# Mutating a minibinder against protein B-129

The binder covers a largely helical surface of uncharacterized protein B-129 from Sulfolobus spindle-shape virus 1. This surface mixes leucines, isoleucines, valines and tyrosines with charged side chains, and extends onto neighboring strands and loops.

Target sequence: MTESDVDSGSKKYLSNHKGIFIHVTLEELKRYHQLTPEQKRLIRAIVKTLIHNPQLLDESSYLYRLLASKAISQFVCPLCLMPFSSSVSLKQHIRYTEHTKVCPVCKKEFTSTDSALDHVCKKHNICVS

The starting minibinder has 63 residues and meets the target with two helices.

Starting sequence: PSESQEEFIEFLRFVVKEVLEEMKREMEEGKLEEVTAEELERRAERLERKYGPFLWRLLKRAQ

Co-folded model of the target and the binder:
Amino acid sequence: MTESDVDSGSKKYLSNHKGIFIHVTLEELKRYHQLTPEQKRLIRAIVKTLIHNPQLLDESSYLYRLLASKAISQFVCPLCLMPFSSSVSLKQHIRYTEHTKVCPVCKKEFTSTDSALDHVCKKHNICVS
Amino acid sequence: PSESQEEFIEFLRFVVKEVLEEMKREMEEGKLEEVTAEELERRAERLERKYGPFLWRLLKRAQ
Repeated sequence: MTESDVDSGSKKYLSNHKGIFIHVTLEELKRYHQLTPEQKRLIRAIVKTLIHNPQLLDESSYLYRLLASKAISQFVCPLCLMPFSSSVSLKQHIRYTEHTKVCPVCKKEFTSTDSALDHVCKKHNICVS
Repeated sequence: PSESQEEFIEFLRFVVKEVLEEMKREMEEGKLEEVTAEELERRAERLERKYGPFLWRLLKRAQ
């Protein structure tokens, strides 16, 4: 009985969409609501970026590396994806480190690190924070 | 890519498709004249409320 093992009254079901089974327990929902506003803003930023640029779904290596680094620290360089302990250390990294001047998302080339960062923020919604 | 990473990407593909089709329908019905940055933010917030716990679970499994 495949569906009947779902359960206790503490579970909440979402819908089944095209072979993707969507369900969460009430305990998972509770833990989600305890996340910081910053963690929830990351989820909204991911969704908004992908609505605007669905081709990022084909660049999964960048997406996963960005998310992995954001799990360590909110201060992540959008070009090299290194996490930093503070805004100051991120700013120093950006100021003093030679980066590729190529957007890691769409591969467009730029004349400076600052123009590449501005592009990634404005076009892909992935900004220095 | 791992099985968990593929699951996360396929769910994101589903979410993006649903939002784009929803906005297309609303434009055809005259309920939405243009997709502004504010409109995108409202839709992203709605999806985060609806799918956030599931997205977070899939994200954790994919990492």

All structures and binding effects here are computed rather than measured, so they may be mistaken. Each mutant changes one binder residue in the baseline, the best design so far, and is compared with it.

## 1. R13W

Binder R13, in the first helix, rests against target L57. What happens when tryptophan takes its place?

Result: The mutation is expected to hurt, though with some doubt, and the baseline stands. The mutant cannot be placed reliably on the target, so its contacts offer no explanation. A rigid ring may fit less easily than flexible arginine.

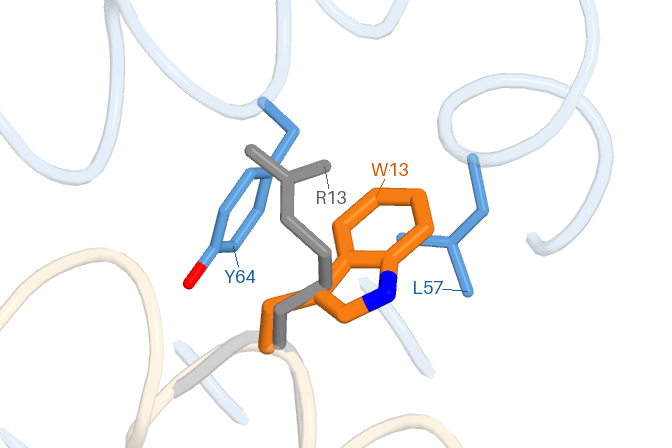
R13W near target L57 and Y64, with the old binder overlaid on the new pose, the old side chain gray, the new one orange and target residues blue. Throughout, dashed lines are the polar contacts of just the one model drawn; the text follows the consensus of the predictions, so the two can differ.

## 2. F54Y

In the second helix, binder F54 lies against target strand residues I22 and V24. Does adding a hydroxyl to its ring matter?

Result: Tyrosine is expected to help, and F54Y enters the baseline. Y54 touches the same target residues, so the contacts do not explain the gain.

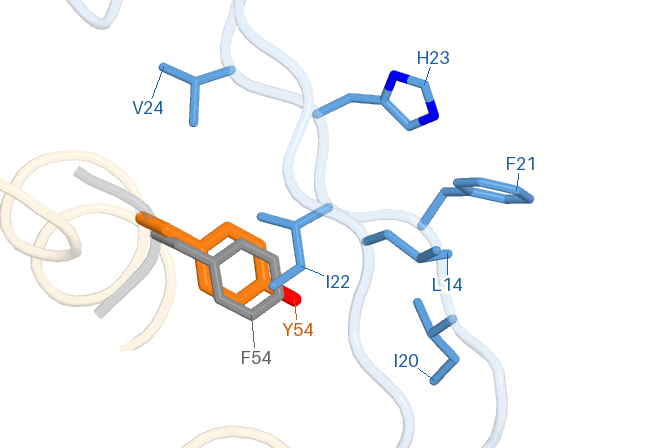
F54Y beside target F21, I22, H23 and V24.

## 3. K50M

Binder K50, in the second helix, has no consistent contact with the target. How does uncharged methionine fare there?

Result: No real change is expected, so lysine stays. M50 forms a backbone hydrogen bond with target K12, while the salt bridge from binder R13 to target D58 disappears. Such gains and losses may cancel.

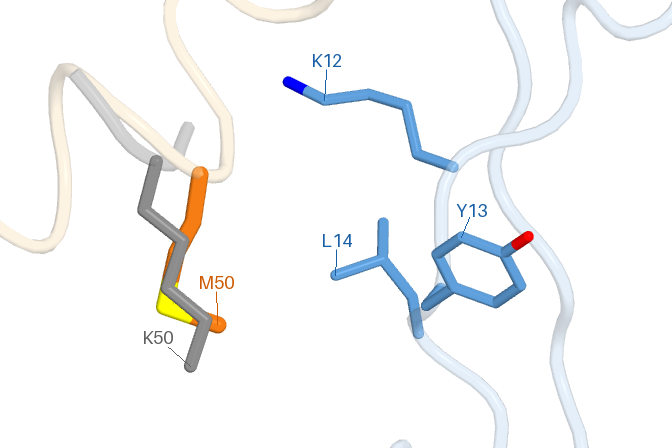
K50M near target K12, Y13 and L14.

## 4. E48A

Binder E48, in the second helix, hydrogen-bonds to target Y32, touches target I43 and forms a salt bridge with target R44. What follows from trimming it to alanine?

Result: This is expected to hurt badly, and the baseline keeps E48. No trustworthy bound structure emerges. Alanine has neither glutamate's charge nor its reach, which probably removes an anchor between polar and nonpolar parts of the site.

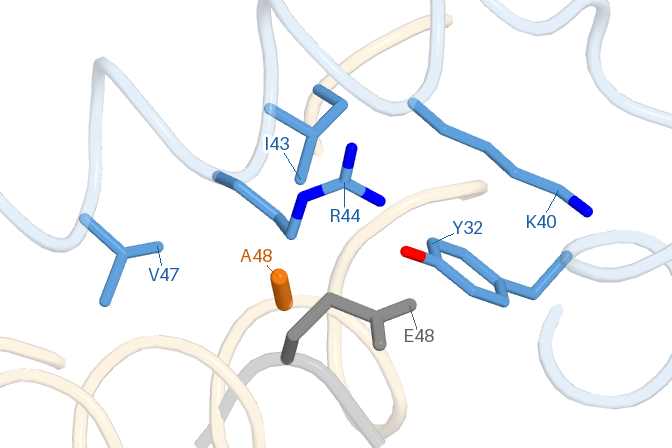
E48A among target Y32, K40, I43, R44 and V47.

## 5. R57N

From the second helix, binder R57 forms a salt bridge with target E28 and a hydrogen bond to the backbone of target H23. What does asparagine do here?

Result: It is expected to hurt and is not carried forward. The mutant's position on the target is uncertain. A short, polar side chain may be unable either to reach arginine's partners or to cover the nonpolar surface nearby.

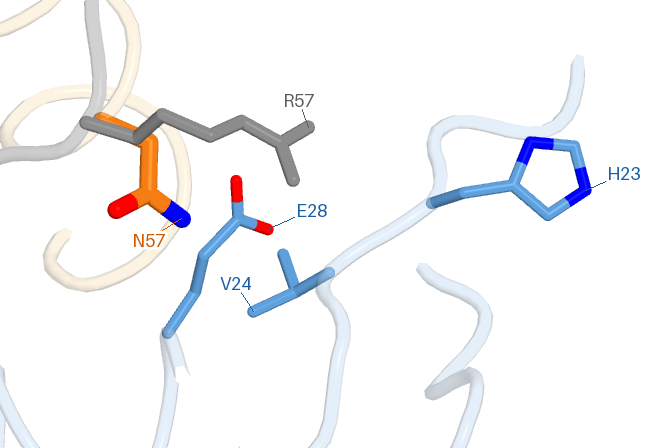
R57N beside target H23, V24 and E28.

## 6. Q63L

Q63, in the loop that ends the binder, only grazes target Y64, A68 and A71. How does leucine compare?

Result: The swap is expected to help, so Q63L joins the baseline. L63 settles against target A68, whose methyl group plausibly suits a hydrophobic neighbor. Elsewhere, binder W56 gains contact with target L42, and binder E48 loses its hydrogen bond to target Y32, suggesting that this bond is dispensable.

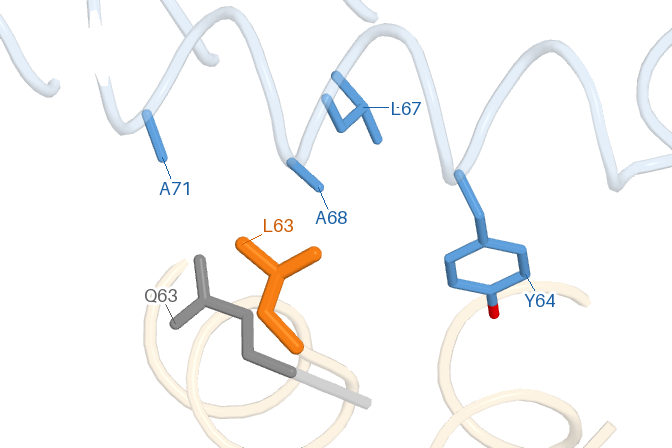
Q63L near target Y64, L67, A68 and A71.

## 7. Y54I

In the current baseline, binder Y54 touches target V24 and Y32. What if branched isoleucine replaces the aromatic side chain?

Result: Predicted binding stays about level, and tyrosine remains. I54 keeps the contact with target V24, while binder E7 gains a hydrogen bond to the backbone of target K12. An aromatic ring appears optional here, although shifts elsewhere could be compensating.

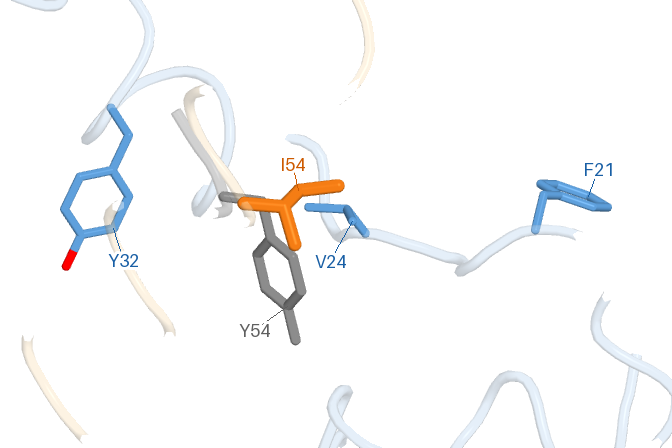
Y54I with target F21, V24 and Y32.

## 8. P53V

Binder P53 sits in the second helix against target Y32. Does exchanging it for valine alter the outlook?

Result: Little difference is expected, and the baseline retains proline. V53 leans on target L29 instead. Both side chains are compact and nonpolar, so one hydrophobic contact may simply substitute for another.

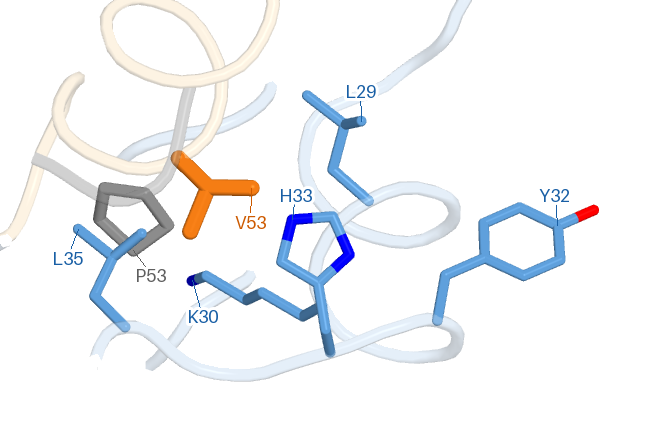
P53V near target L29, Y32 and H33.

## 9. L40I

Binder L40, in the second helix, meets target I51 and H52. What comes of moving its branch point by changing it to isoleucine?

Result: The mutation is expected to help slightly and is carried forward. I40 keeps both partners and adds target K48, while binder E45 gains a salt bridge with target R44. The new shape may fit a little more closely against the lysine's hydrocarbon stem.

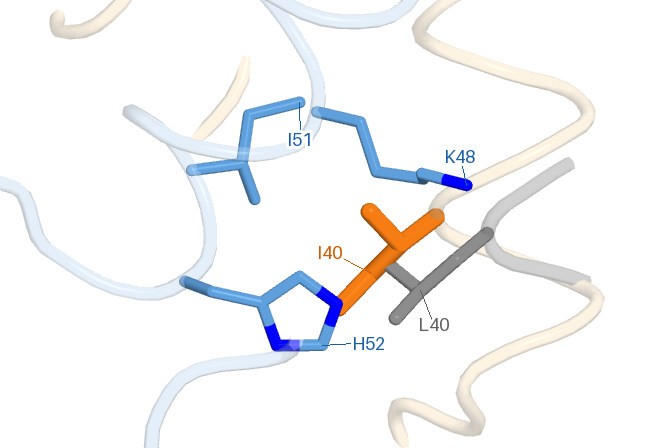
L40I beside target K48, I51 and H52.

## 10. E6Y

Binder E6, early in the first helix, makes only glancing contact with target Y64. What is the effect of a tyrosine here?

Result: The expected effect is neutral, leaving the baseline as it is. Y6 reaches target loop residues K18 and I20, but binder E45 loses its salt bridge with target R44. Extra contact with a potentially mobile loop may be worth little.

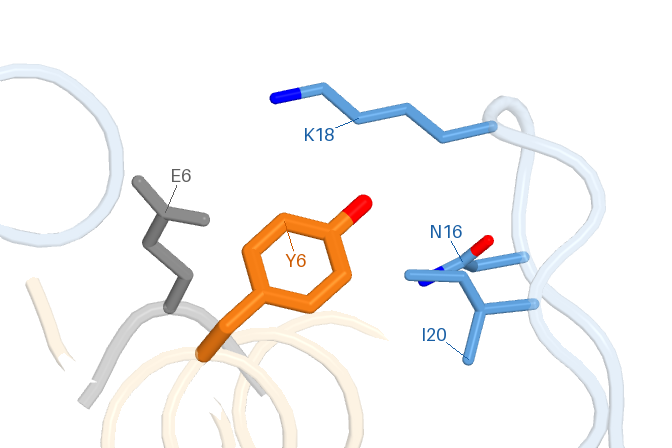
E6Y near target N16, K18 and I20.

## 11. Y54F

Binder Y54 now lies against target I22 and V24. With L63 and I40 present in the binder, how does a return to phenylalanine fare?

Result: Removing the hydroxyl is expected to hurt, so Y54 stays. F54 touches target F21, V24 and L29, and binder F11 loses target I22. The outcome agrees with mutant 2, yet isoleucine matches tyrosine without a hydroxyl. The contacts leave phenylalanine's disadvantage unexplained.

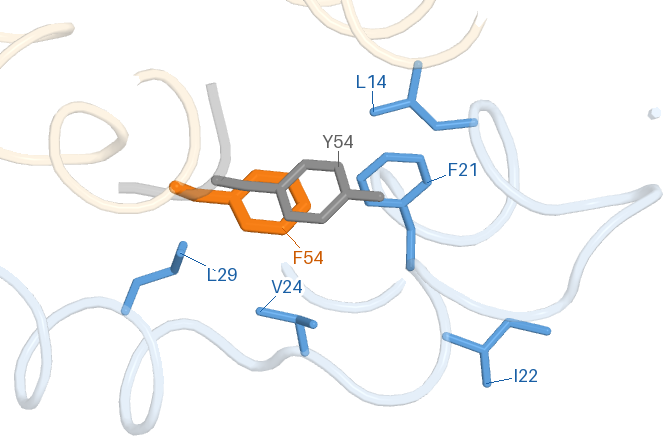
Y54F among target L14, F21, I22, V24 and L29.

## 12. E45Q

Binder E45, in the second helix, lies along target R44 and forms a salt bridge with it. What happens when glutamine removes the charge?

Result: Binding is expected to be essentially unchanged, and E45 is kept. Q45 only brushes target R44. This salt bridge seems to contribute little, perhaps because binder E48 also pairs with that arginine.

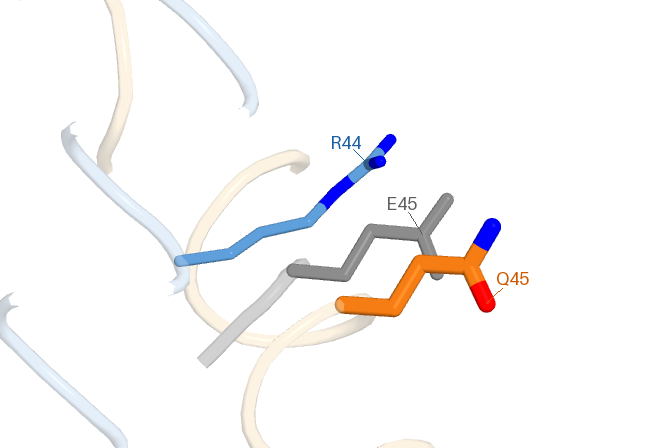
E45Q next to target R44.

## 13. F8W

In the first helix, binder F8 presses against target Y64 and L67. How does the larger ring system of tryptophan do?

Result: F8W is expected to hurt severely and is set aside. W8 keeps target L67 but trades target Y64 for I46, and binder Y54 loses target V24. The site may be too tight for tryptophan, forcing a shift that spreads across the interface.

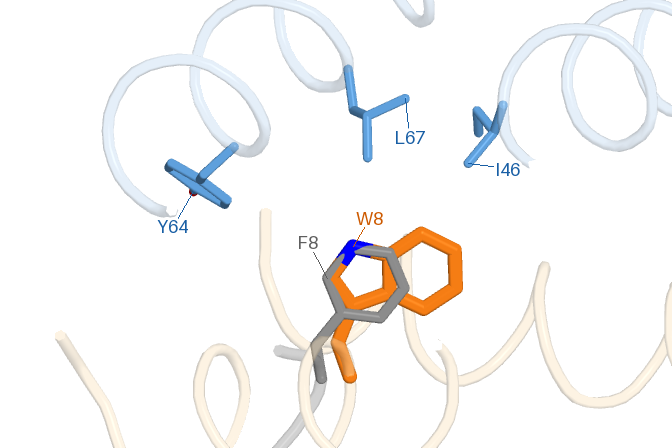
F8W with target I46, Y64 and L67.

## 14. R57I

In this baseline, binder R57 rests on target Y32, without its earlier salt bridge. What does isoleucine bring to this position?

Result: Isoleucine is expected to help, and this mutant becomes the baseline. I57 nestles among target V24, E28, L29 and Y32, while binder E7 gains hydrogen bonds to target H23. Read alongside R57N, this suggests that nonpolar packing matters more here than charge: arginine's long stem supplies some, asparagine little and isoleucine more.

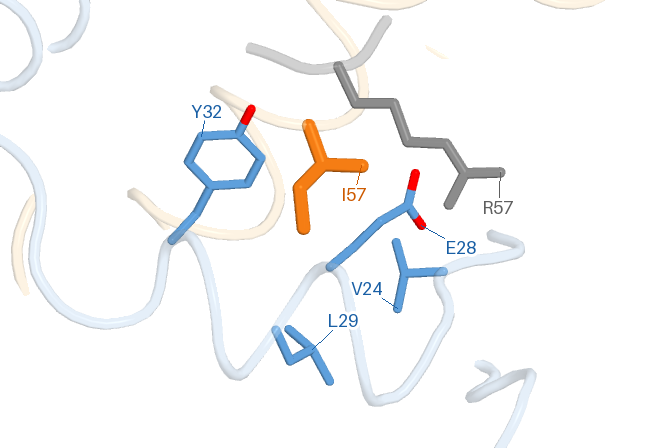
R57I among target V24, E28, L29 and Y32.

## 15. P53N

Binder P53 now contacts target Y32 and H33. What follows when polar asparagine replaces it?

Result: The change is expected to hurt, so proline stays. N53 hydrogen-bonds to the backbone of target Y32 and H33, but these bonds may not repay the cost of stripping water from its amide. Since valine is tolerated, added polarity is a likelier cause than the loss of proline's ring.

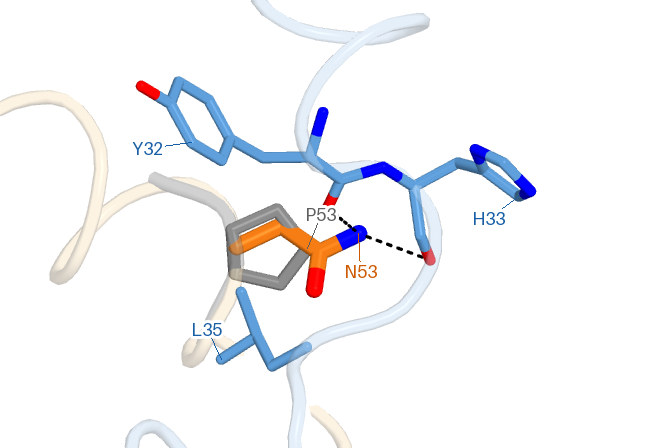
P53N beside target Y32, H33 and L35.

## The best design and what the target favors

The best design overall is mutant 14, which carries L40I, F54Y, R57I and Q63L. It is predicted to bind far better than the start, with moderate confidence in the modelled interface.

Final sequence: PSESQEEFIEFLRFVVKEVLEEMKREMEEGKLEEVTAEEIERRAERLERKYGPYLWILLKRAL

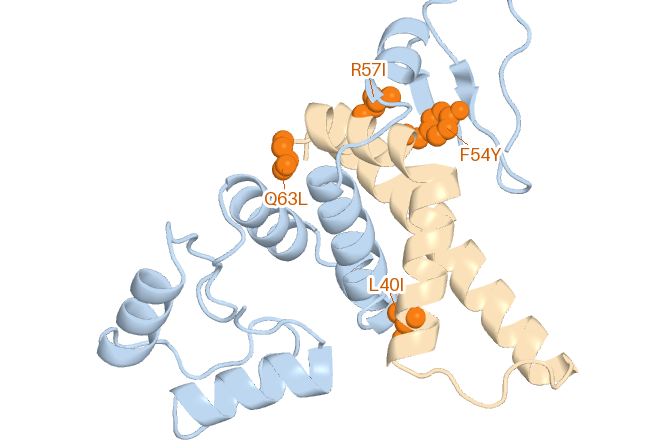
The whole final complex, with the target pale blue, the binder pale orange and the side chains that differ from the start as orange spheres.

The predictions favor a closely fitted hydrophobic face with a charged anchor. The strongest preferences are for phenylalanine at binder position 8, against target Y64 and L67, and glutamate at 48, paired with target R44. Binder L12, V16 and W56 also cover nonpolar target surface, though no mutant tests them.

Predicted binding benefits from branched hydrophobic side chains: isoleucine at binder position 57, leucine at 63 and, slightly, isoleucine at 40. Binder position 54 favors tyrosine, with isoleucine about equal, 53 suits compact proline or valine, and 13 is probably better left as arginine. The mutations tried at binder positions 6, 45 and 50 make little difference.

The predictions argue against tryptophan at binder position 8 and probably at 13, alanine at 48, phenylalanine at 54, and asparagine at 53 or 57.